The target, a bacterial mobilisation domain-containing protein from Campylobacterales: MNRTEYLKNYKHYHYERTRKIVTFPLLTEDFEALKIRADALDMKATKLAKEVVLNFIENSPNQFMTKEQWELVQSYIRISRGIANNINQIAYKANIGEFIDVNILISALKKYEDEFRLLIAKL

The starting design, a 67-residue minibinder: MSRRRIYEMLREGLSAQEEFLRPALSSLRGGGPPAEAARKVIEAAIEVVRRMAAELERSRREREALE

Folding the sequences together gives this model.
């Protein structure tokens, strides 16, 4: 086996081990619309379709987010709002000389940290 | 949304929280009991955020090692 033939066989083997193929039919009119757009970009229709799927995977719209993923995002937003509200109150109260209950606020921070740990355990 | 994107959102959110907390610490006036109490709580909050960021990064690395 010459070096060129060896490299071809290695690339073929590696490609099959690291990749899967997705296949689906399109209505003729949908295929023609895809081809028109691909031709305008000087690329093959299969390449354009692949890039659209990859872009969707990396930039998924909210309507395609799984319920579990959406709940994690909402939990993070809720947790983050809690700490922002606490800080606004703490700074305001301190600057007008009001009493600040350190023990209650430290306990709230502990709860915030515990809820975050539960969130990342679900990832 | 991908698991990788969720980790990025959480990391960016924690970084924003620390960036918010640091100016709040600097905005405290005087050295009386209210300012000392607020300083203690805000410093604890910064430490909590930093711990959470470290735990998030460890979780990300462990997930990648399994994949």
């Amino acid at each position: 086996m010459n070096r060129t033939e060896y490299l071809k066989n290695y690339k073929h083997y590696h490609y099959e081990r690291t990749r899967k193929i997705v296949t689906f039919p399109l209505l003729t009119e949908d295929f023609e619309a895809l081809k028109i757009r691909a031709d305008a970009l000087d690329m093959k229709a299969t390449k354009l379709a692949k890039e659209v799927v990859l872009n969707f995977i990396e930039n998924s719209p909210n309507q395609f987010m799984t319920k579990e993923q959406w709940e994690l995002v909402q939990s993070y937003i809720r947790i983050s709002r809690g700490i922002a509200n606490n800080i606004n109150q703490i700074a305001y109260k301190a600057n007008i000389g009001e009493f600040i209950d350190v023990n209650i606020l430290i306990s709230a921070l502990k709860k915030y940290e515990d809820e975050f740990r539960l969130l990342i355990a679900k990832l | 949304m991908s698991r990788r994107r969720i980790y990025e959102m959480l990391r960016e959110g924690l970084s924003a929280q620390e960036e918010f907390l640091r100016p709040a610490l600097s905005s405290l006036r005087g050295g009386g009991p209210p300012a000392e109490a607020a300083r203690k709580v805000i410093e604890a909050a910064i430490e909590v955020v930093r711990r959470m960021a470290a735990e998030l990064e460890r979780s990300r690395r462990e997930r990648e090692a399994l994949e």

The site was largely helical and hydrophobic, with target residues Tyr76, Ile83, Ile87, Leu109 and Phe116 along it. It also included the charged Glu113 and Arg117, and loops around Met65 and Gly97. The binder met this surface with two helices.

Every structure and outcome here came from computation, so the verdicts describe predicted interface quality, untested by experiment. Residues numbered 64 or higher below belong to the target; the others belong to the binder unless marked. Each mutant was built on the incumbent, the best design so far.

## Mutant 1

M1A, R4K and L10E changed the binder's N-terminal end. Met1 had rested on target Met65, Arg4 had grazed target Glu58, and Leu10 had packed against Tyr76 and Leu119.

The combination was predicted to be damaging. Ala1 and Lys4 made no lasting contact, and Glu10 kept only Tyr76. A carboxylate among hydrophobic side chains was a plausible cost, as was losing the methionine's packing.

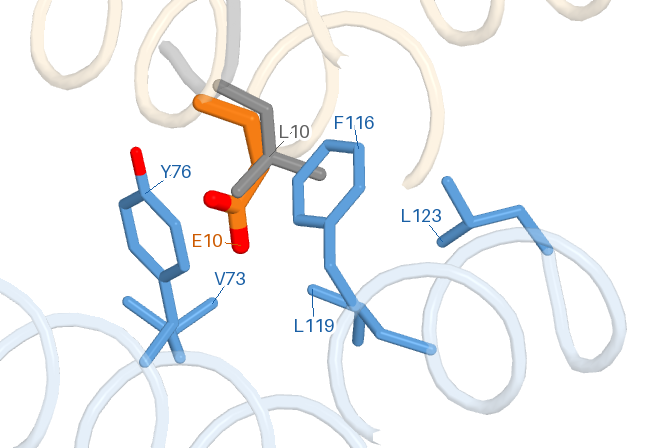
L10E near target Tyr76, Phe116 and Leu119, with the old side chain gray, the new one orange and target residues blue. Throughout, dashed lines are the polar contacts of just the one model drawn; the text counts only contacts that most of the models share.

## Mutant 2

Q17L replaced a first-helix glutamine that hydrogen-bonded to target Ser80 and Tyr112. P34S replaced a second-helix proline lying against Ala94 and Gly97.

Predicted to be advantageous, this mutant became the incumbent. Leu17 packed against Ser80 and Ile83, while Ser34 hydrogen-bonded to the backbone of Gly97 and Glu98. Leucine probably suited the nonpolar helix face, and serine the loop's exposed backbone, though their contributions could not be separated.

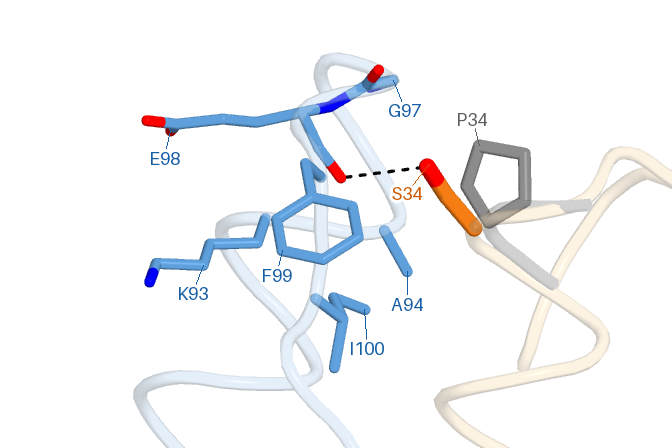
P34S beside target Ala94, Gly97 and Glu98.

## Mutant 3

M9Q altered a first-helix methionine touching target Val73, and R29S a loop arginine that by now had no steady partner.

These substitutions were predicted to be damaging. Gln9 only brushed Val73, Ser29 stayed unengaged, and Met1 lost its backbone hydrogen bonds to Phe64 and Gln69. Trading a hydrophobic side chain for an amide may have loosened this end.

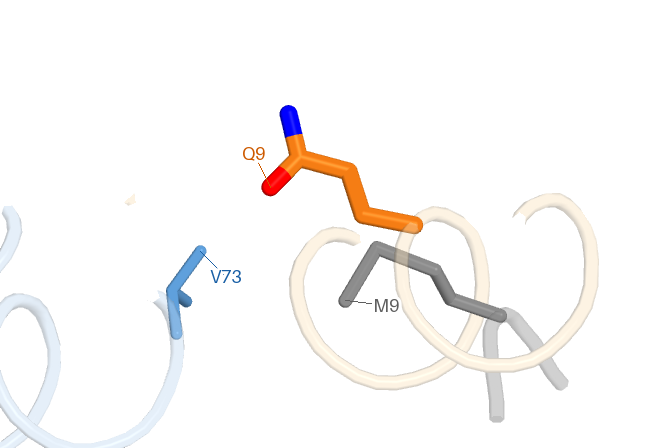
M9Q next to target Val73.

## Mutant 4

M9L, L21A and E55D spanned both helices. Met9 had contacted target Val73, Leu21 had contacted Ile87, and Glu55 had formed a salt bridge with Arg117.

The set was predicted to be tolerated, with no real change, so the incumbent stayed. Each new side chain made only glancing contact, but the binder shifted, bringing Ile6 onto Met65 and Leu123, and Leu10 onto Leu119. That packing may have offset the losses.

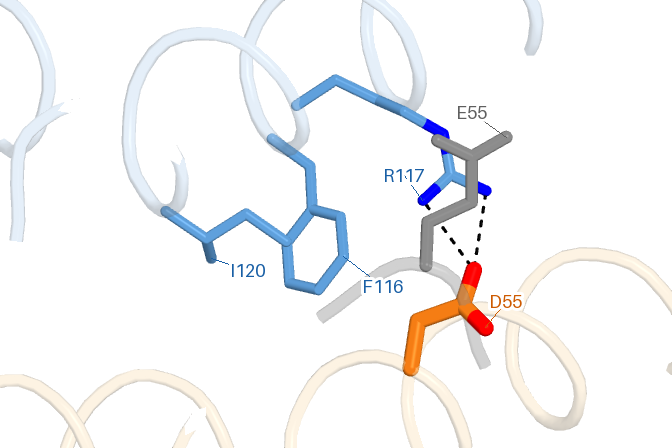
E55D with target Phe116, Arg117 and Ile120.

## Mutant 5

Before L10I, S34G and L56A, Leu10 lay against target Tyr76, Ser34 bonded to the Gly97 loop, and Leu56 met Phe116 from the second helix.

The predicted effect was damaging. Ile10 reached both Tyr76 and Phe116, and Ala56 still touched Phe116, but Gly34 lost the loop hydrogen bonds. The missing hydroxyl, glycine's flexibility or the smaller side chain at 56 could each have contributed.

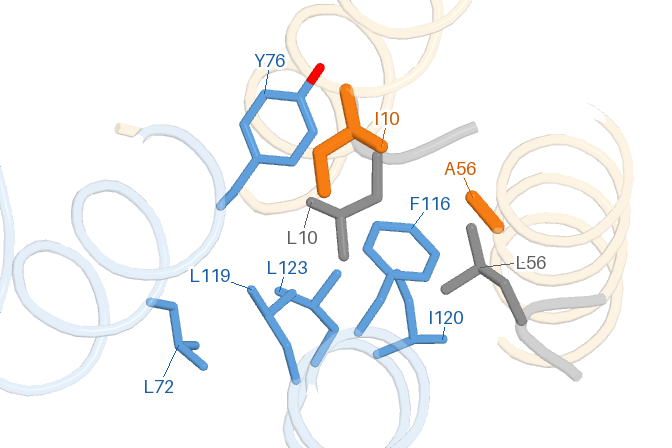
L10I and L56A around target Tyr76 and Phe116.

## Mutant 6

I42Y and V48I enlarged two second-helix residues, which had touched target Ile87 and Glu113 respectively.

Together they were predicted to be damaging. Tyr42 added Ile90, and Ile48 added Leu109 and Lys110, while Arg51 stopped packing against Glu113. With contacts mostly gained, the structure offered no clear explanation.

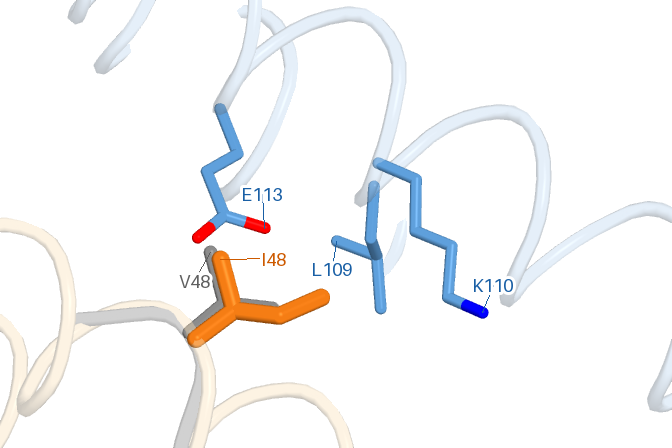
V48I facing target Leu109, Lys110 and Glu113.

## Mutant 7

S34Y replaced the serine bonded to the target's Gly97 loop. A38S changed an alanine one turn along that lightly touched Ile90, Ala94 and Ile100.

This pair was predicted to be severely damaging. Tyr34 lay across Gly97, Glu98 and Phe99 without the serine's hydrogen bonds, and Ser38 kept the same faint contacts. Bulk was probably a poor substitute for those bonds, and a hydroxyl at 38 may have been ill-suited to its nonpolar surroundings.

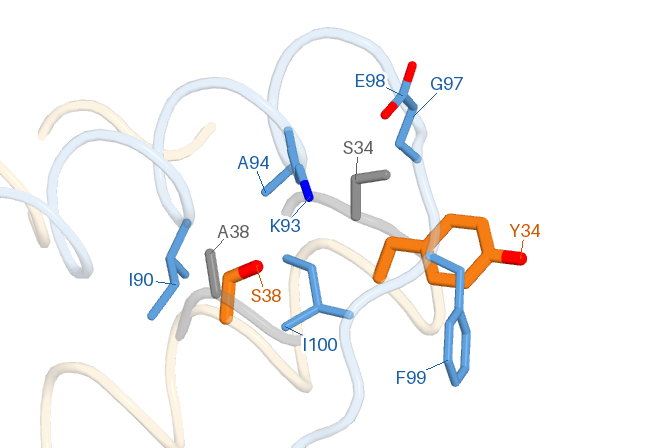
S34Y and A38S near target Ala94, Gly97, Glu98 and Phe99.

## Mutant 8

In the second helix, A37W enlarged an alanine tucked against target Ile100, and I42T shortened an isoleucine resting on Ile87.

Modelling marked the result as strongly damaging. Trp37 contacted Val102 instead, Thr42 kept Ile87, and Ser34 lost its hold on Gly97. The indole may have pushed the loop away, while threonine offered less hydrophobic surface.

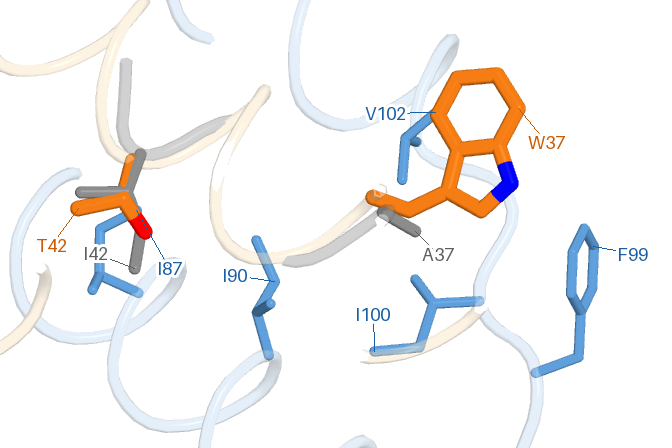
A37W and I42T with target Ile87, Ile100 and Val102.

## Mutant 9

M1W, I6Y and E55F introduced aromatic rings. Met1 had engaged target Phe64, Met65 and Gln69, Ile6 had touched Gln69, and Glu55 had paired with Arg117.

The trio was predicted to be damaging. Trp1 retained hydrogen bonds to Phe64 and Gln69, Tyr6 added Val73, and Phe55 leaned on Arg117 and Ile120. The salt bridge was gone, however, and binder Arg58 now sat near Arg117, so repulsion may have outweighed the added packing.

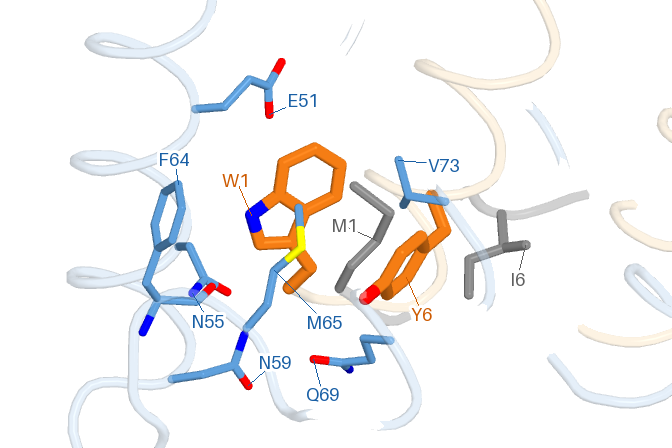
M1W and I6Y near target Phe64, Met65, Gln69 and Val73.

## Mutant 10

Next came L21I, A24K and S59V. In the first helix, Leu21 had packed against target Ile87 and Ala24 had just reached it; in the second, Ser59 had skimmed Ile120.

The changes were predicted to be advantageous and were all carried forward. Ile21 and Lys24 both packed against Ile87, and Val59 settled onto Ile120. Fuller coverage of these isoleucines was a likely reason, with lysine presumably using the hydrocarbon part of its side chain.

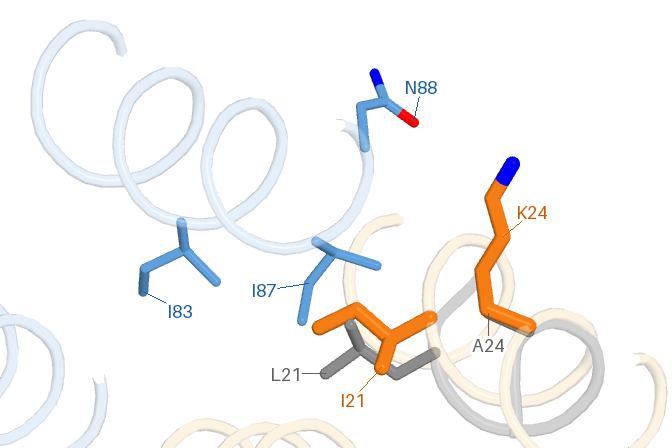
L21I and A24K beside target Ile83, Ile87 and Asn88.

## Mutant 11

F20I changed a first-helix ring covering target Ala84 and Ile87. It came with A37L and I42E, at positions that had touched Ile100 and Ile90 respectively.

The prediction was a heavily damaging one. Ile20 had no steady contact, Leu37 moved to Val102, and Glu42 put a charge against Ile87. Ser34 lost Gly97, as it had with Trp37, suggesting that bulk at 37 disturbed the loop, though any of the substitutions could have been costly.

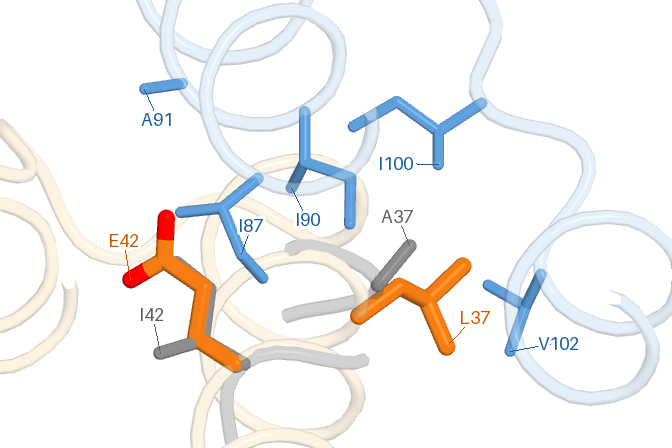
I42E and A37L among target Ile87, Ile90, Ile100 and Val102.

## Mutant 12

Y7F, L10I and E55D were chemically conservative. Tyr7 had met target Leu123, Leu10 had met Leu72 and Tyr76, and Glu55 had engaged Arg117 and Ile120.

They were predicted to be tolerated, leaving the incumbent in place. Phe7 kept Leu123, Ile10 exchanged Leu72 for Phe116, and Asp55 preserved the salt bridge despite lying near Glu113. Similar chemistry apparently sufficed, and the tyrosine hydroxyl seemed dispensable.

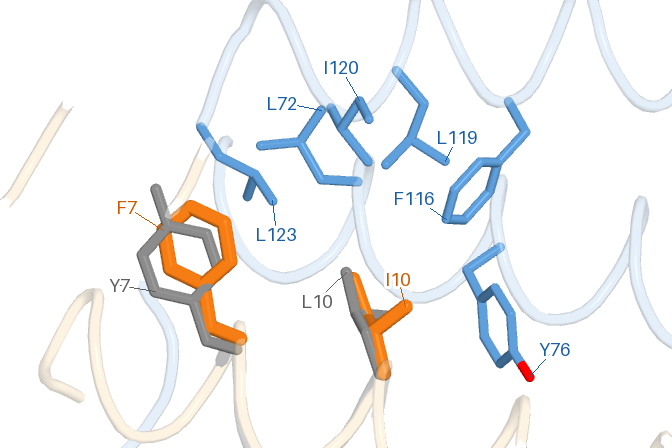
L10I and Y7F with target Tyr76, Phe116 and Leu123.

## Mutant 13

R3L, F20L and V59Y replaced an arginine grazing target Leu123, the ring over Ala84 and Ile87, and the valine on Ile120.

This mutant was predicted to be damaging. Leu3 packed against Leu123, and Tyr59 spread over Ile120, Ala121 and Leu123, but Leu20 kept only a faint touch on Ala84. As in mutant 11, an aliphatic residue failed to reproduce Phe20's packing, which may explain the decline.

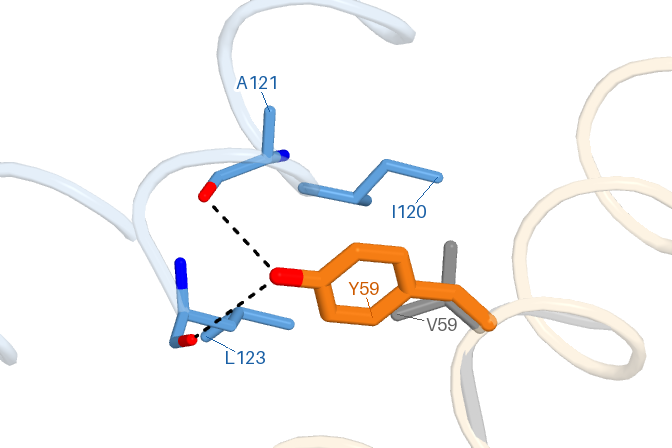
V59Y near target Ile120, Ala121 and Leu123, with the old binder overlaid on the new pose.

## Mutant 14

A38V, A45L and E55D all fell in the second helix. Ala38 had brushed target Ile90, Ala94 and Ile100, Ala45 had sat against Ile87 and Leu109, and Glu55 had paired with Arg117.

The computed effect was severely damaging. Val38 pressed on Ala94, Leu45 found no new partners, and Asp55 kept the salt bridge. Farther away, Met9 lost Met65 and Leu10 lost Leu72. Since E55D had appeared in tolerated mutants, crowding at one or both alanine sites seemed the likelier cause.

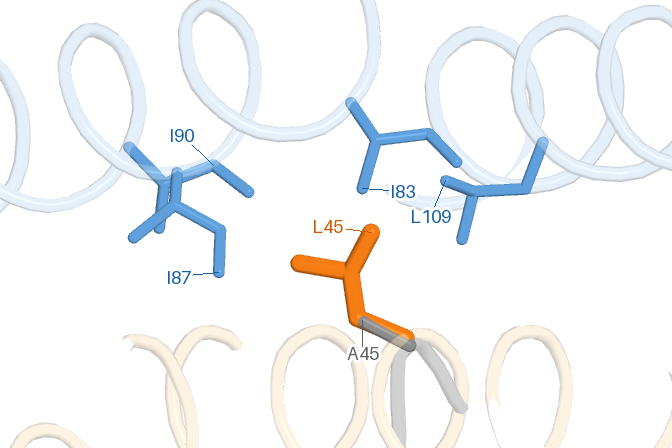
A45L by target Ile87 and Leu109, with the old binder overlaid on the new pose.

## Mutant 15

I6T, L10K and E55I each changed polarity. Ile6 had touched target Gln69 and Leu123, Leu10 had touched Leu72 and Tyr76, and Glu55 had bridged to Arg117.

They were predicted to be strongly damaging. Thr6 disengaged, Lys10 held only Tyr76, and Ile55 packed against Phe116 and Arg117 with no salt bridge. As with Glu10, a charge at position 10 probably fitted poorly, though the other losses may have mattered too.

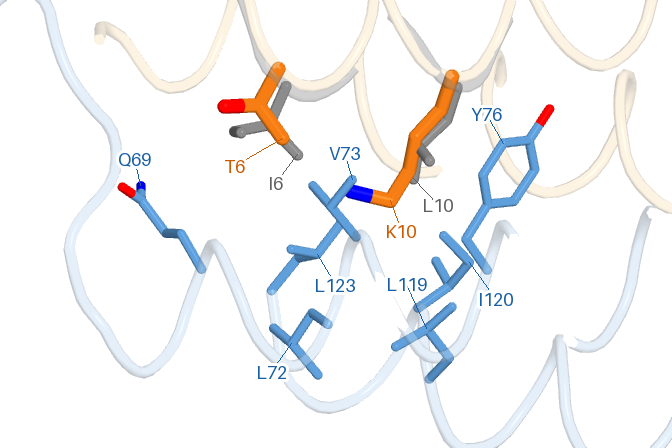
L10K and I6T near target Gln69, Leu72, Tyr76 and Leu123.

## Mutant 16

V48I and E55D changed the valine against target Glu113 and the glutamate contacting Arg117 and Ile120.

Predicted to be tolerated, the pair did not displace the incumbent. Ile48 again added Leu109 and Lys110, and Asp55 kept its salt bridge. Position 48 apparently had room for isoleucine, which pointed toward Tyr42 as the problem in mutant 6, although the backgrounds differed.

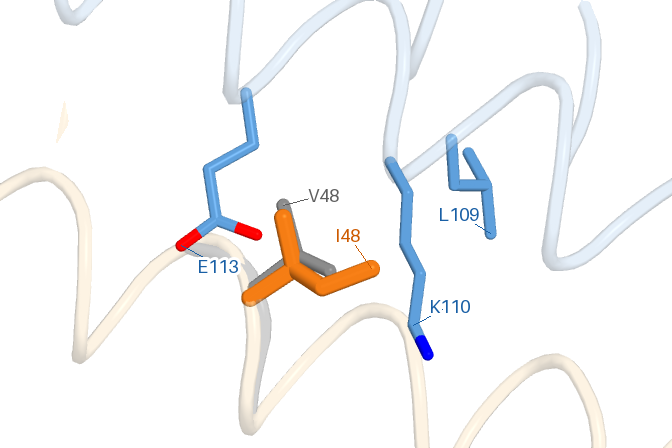
V48I with target Leu109, Lys110 and Glu113, the old binder overlaid on the new pose.

## Mutant 17

L10M replaced the leucine on target Leu72 and Tyr76. A44L and A45I enlarged second-helix alanines, the first touching Ile106 and the second Ile87 and Leu109.

The outcome was predicted to be damaging. Met10 reached Phe116 and Leu119, and Ile45 added Ile83 and Leu105, but Leu44 lost Ile106 and Met1 lost much of its hold. Larger side chains may have changed how the binder sat, echoing mutant 14.

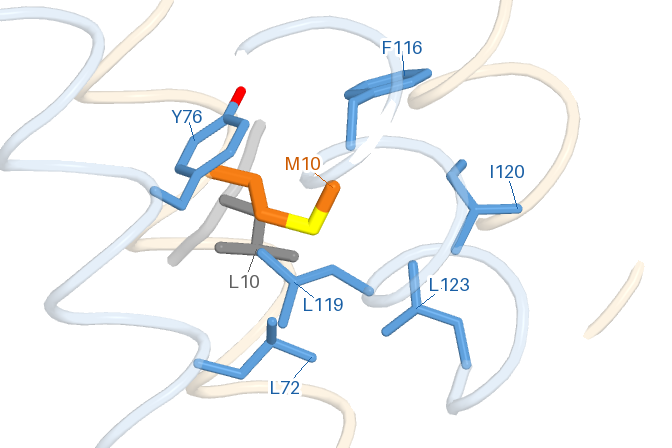
L10M among target Leu72, Tyr76, Phe116 and Leu119.

## Mutant 18

R51N, E55H and R63W replaced charged second-helix residues. Arg51 and Glu55 had formed salt bridges with target Glu113 and Arg117 respectively, and Arg63 had hydrogen-bonded to the Leu123 backbone.

The exchange was predicted to be tolerated, and the incumbent remained. Asn51 and His55 both hydrogen-bonded to Glu113, while Trp63 lay against Leu123. These contacts seemed able to stand in for the charge pairs.

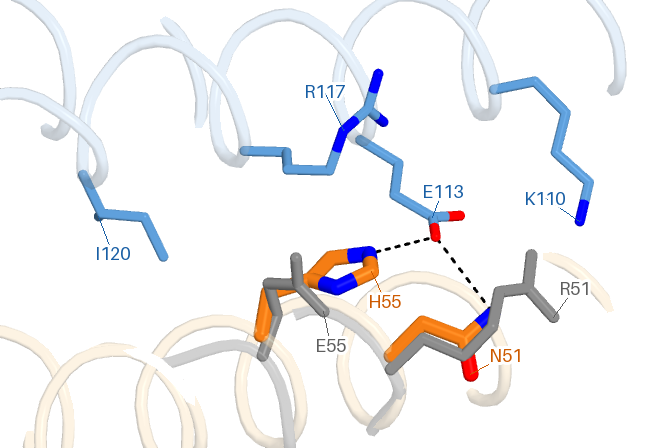
E55H and R51N facing target Glu113 and Arg117.

## Mutant 19

I6L altered the isoleucine touching target Gln69 and Leu123, and R60Q a second-helix arginine without a steady partner.

The predicted effect was neutral: the substitutions were tolerated but not kept. Leu6 preserved both contacts and added Leu72, while Gln60 stayed free. The interface chemistry had probably changed too little to matter.

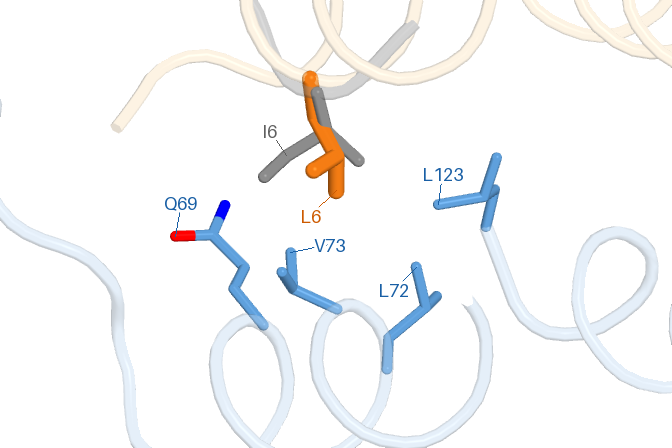
I6L beside target Gln69, Leu72 and Leu123.

## The final design

The best design overall was mutant 10: MSRRRIYEMLREGLSALEEFIRPKLSSLRGGGPSAEAARKVIEAAIEVVRRMAAELERVRREREALE

It carried Q17L, L21I, A24K, P34S and S59V. Its interface was confidently predicted and rated far better than that of the starting design.

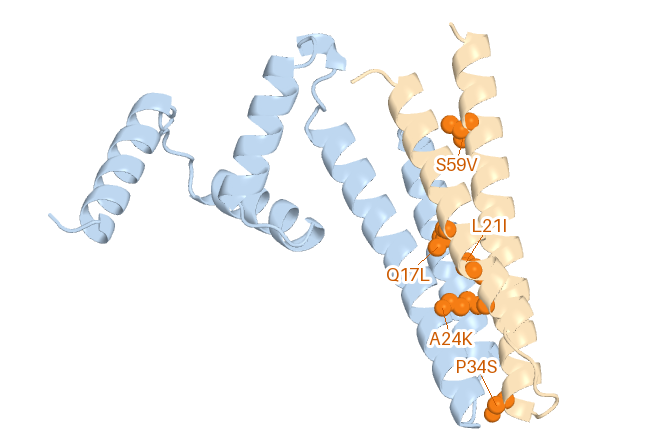
The final complex, with the target pale blue, the binder pale orange and side chains that differ from the start as orange spheres.

## What the target wanted

Because substitutions always came in groups, these preferences are inferences. Along the binder's first helix, the predictions favored a hydrophobic face: leucine or isoleucine at 6 and 10, near target Leu123 and Tyr76; leucine at 17 against Ile83; and phenylalanine at 20 over Ala84 and Ile87, supported by Ile21 and Lys24.

On the second helix, they favored serine at 34 to hydrogen-bond with the target's Gly97 loop, and alanines at 37, 38, 44 and 45, where space appeared tight. Nonpolar residues at 42, 48, 56 and 59 completed that face, alongside the unvaried Val41 and Met52. Opposite target Glu113 and Arg117, positions 51 and 55 accepted either complementary charges or polar hydrogen-bonding side chains.

The predictions disfavored designs with charges at 10 or 42, larger residues at the alanine sites, an aliphatic replacement for Phe20, glycine or tyrosine at 34, or a hydrophobic residue at 55. Added bulk often made new contacts without improving the design. What the predictions favored was close hydrophobic packing, with polar groups placed where the target offered them a partner.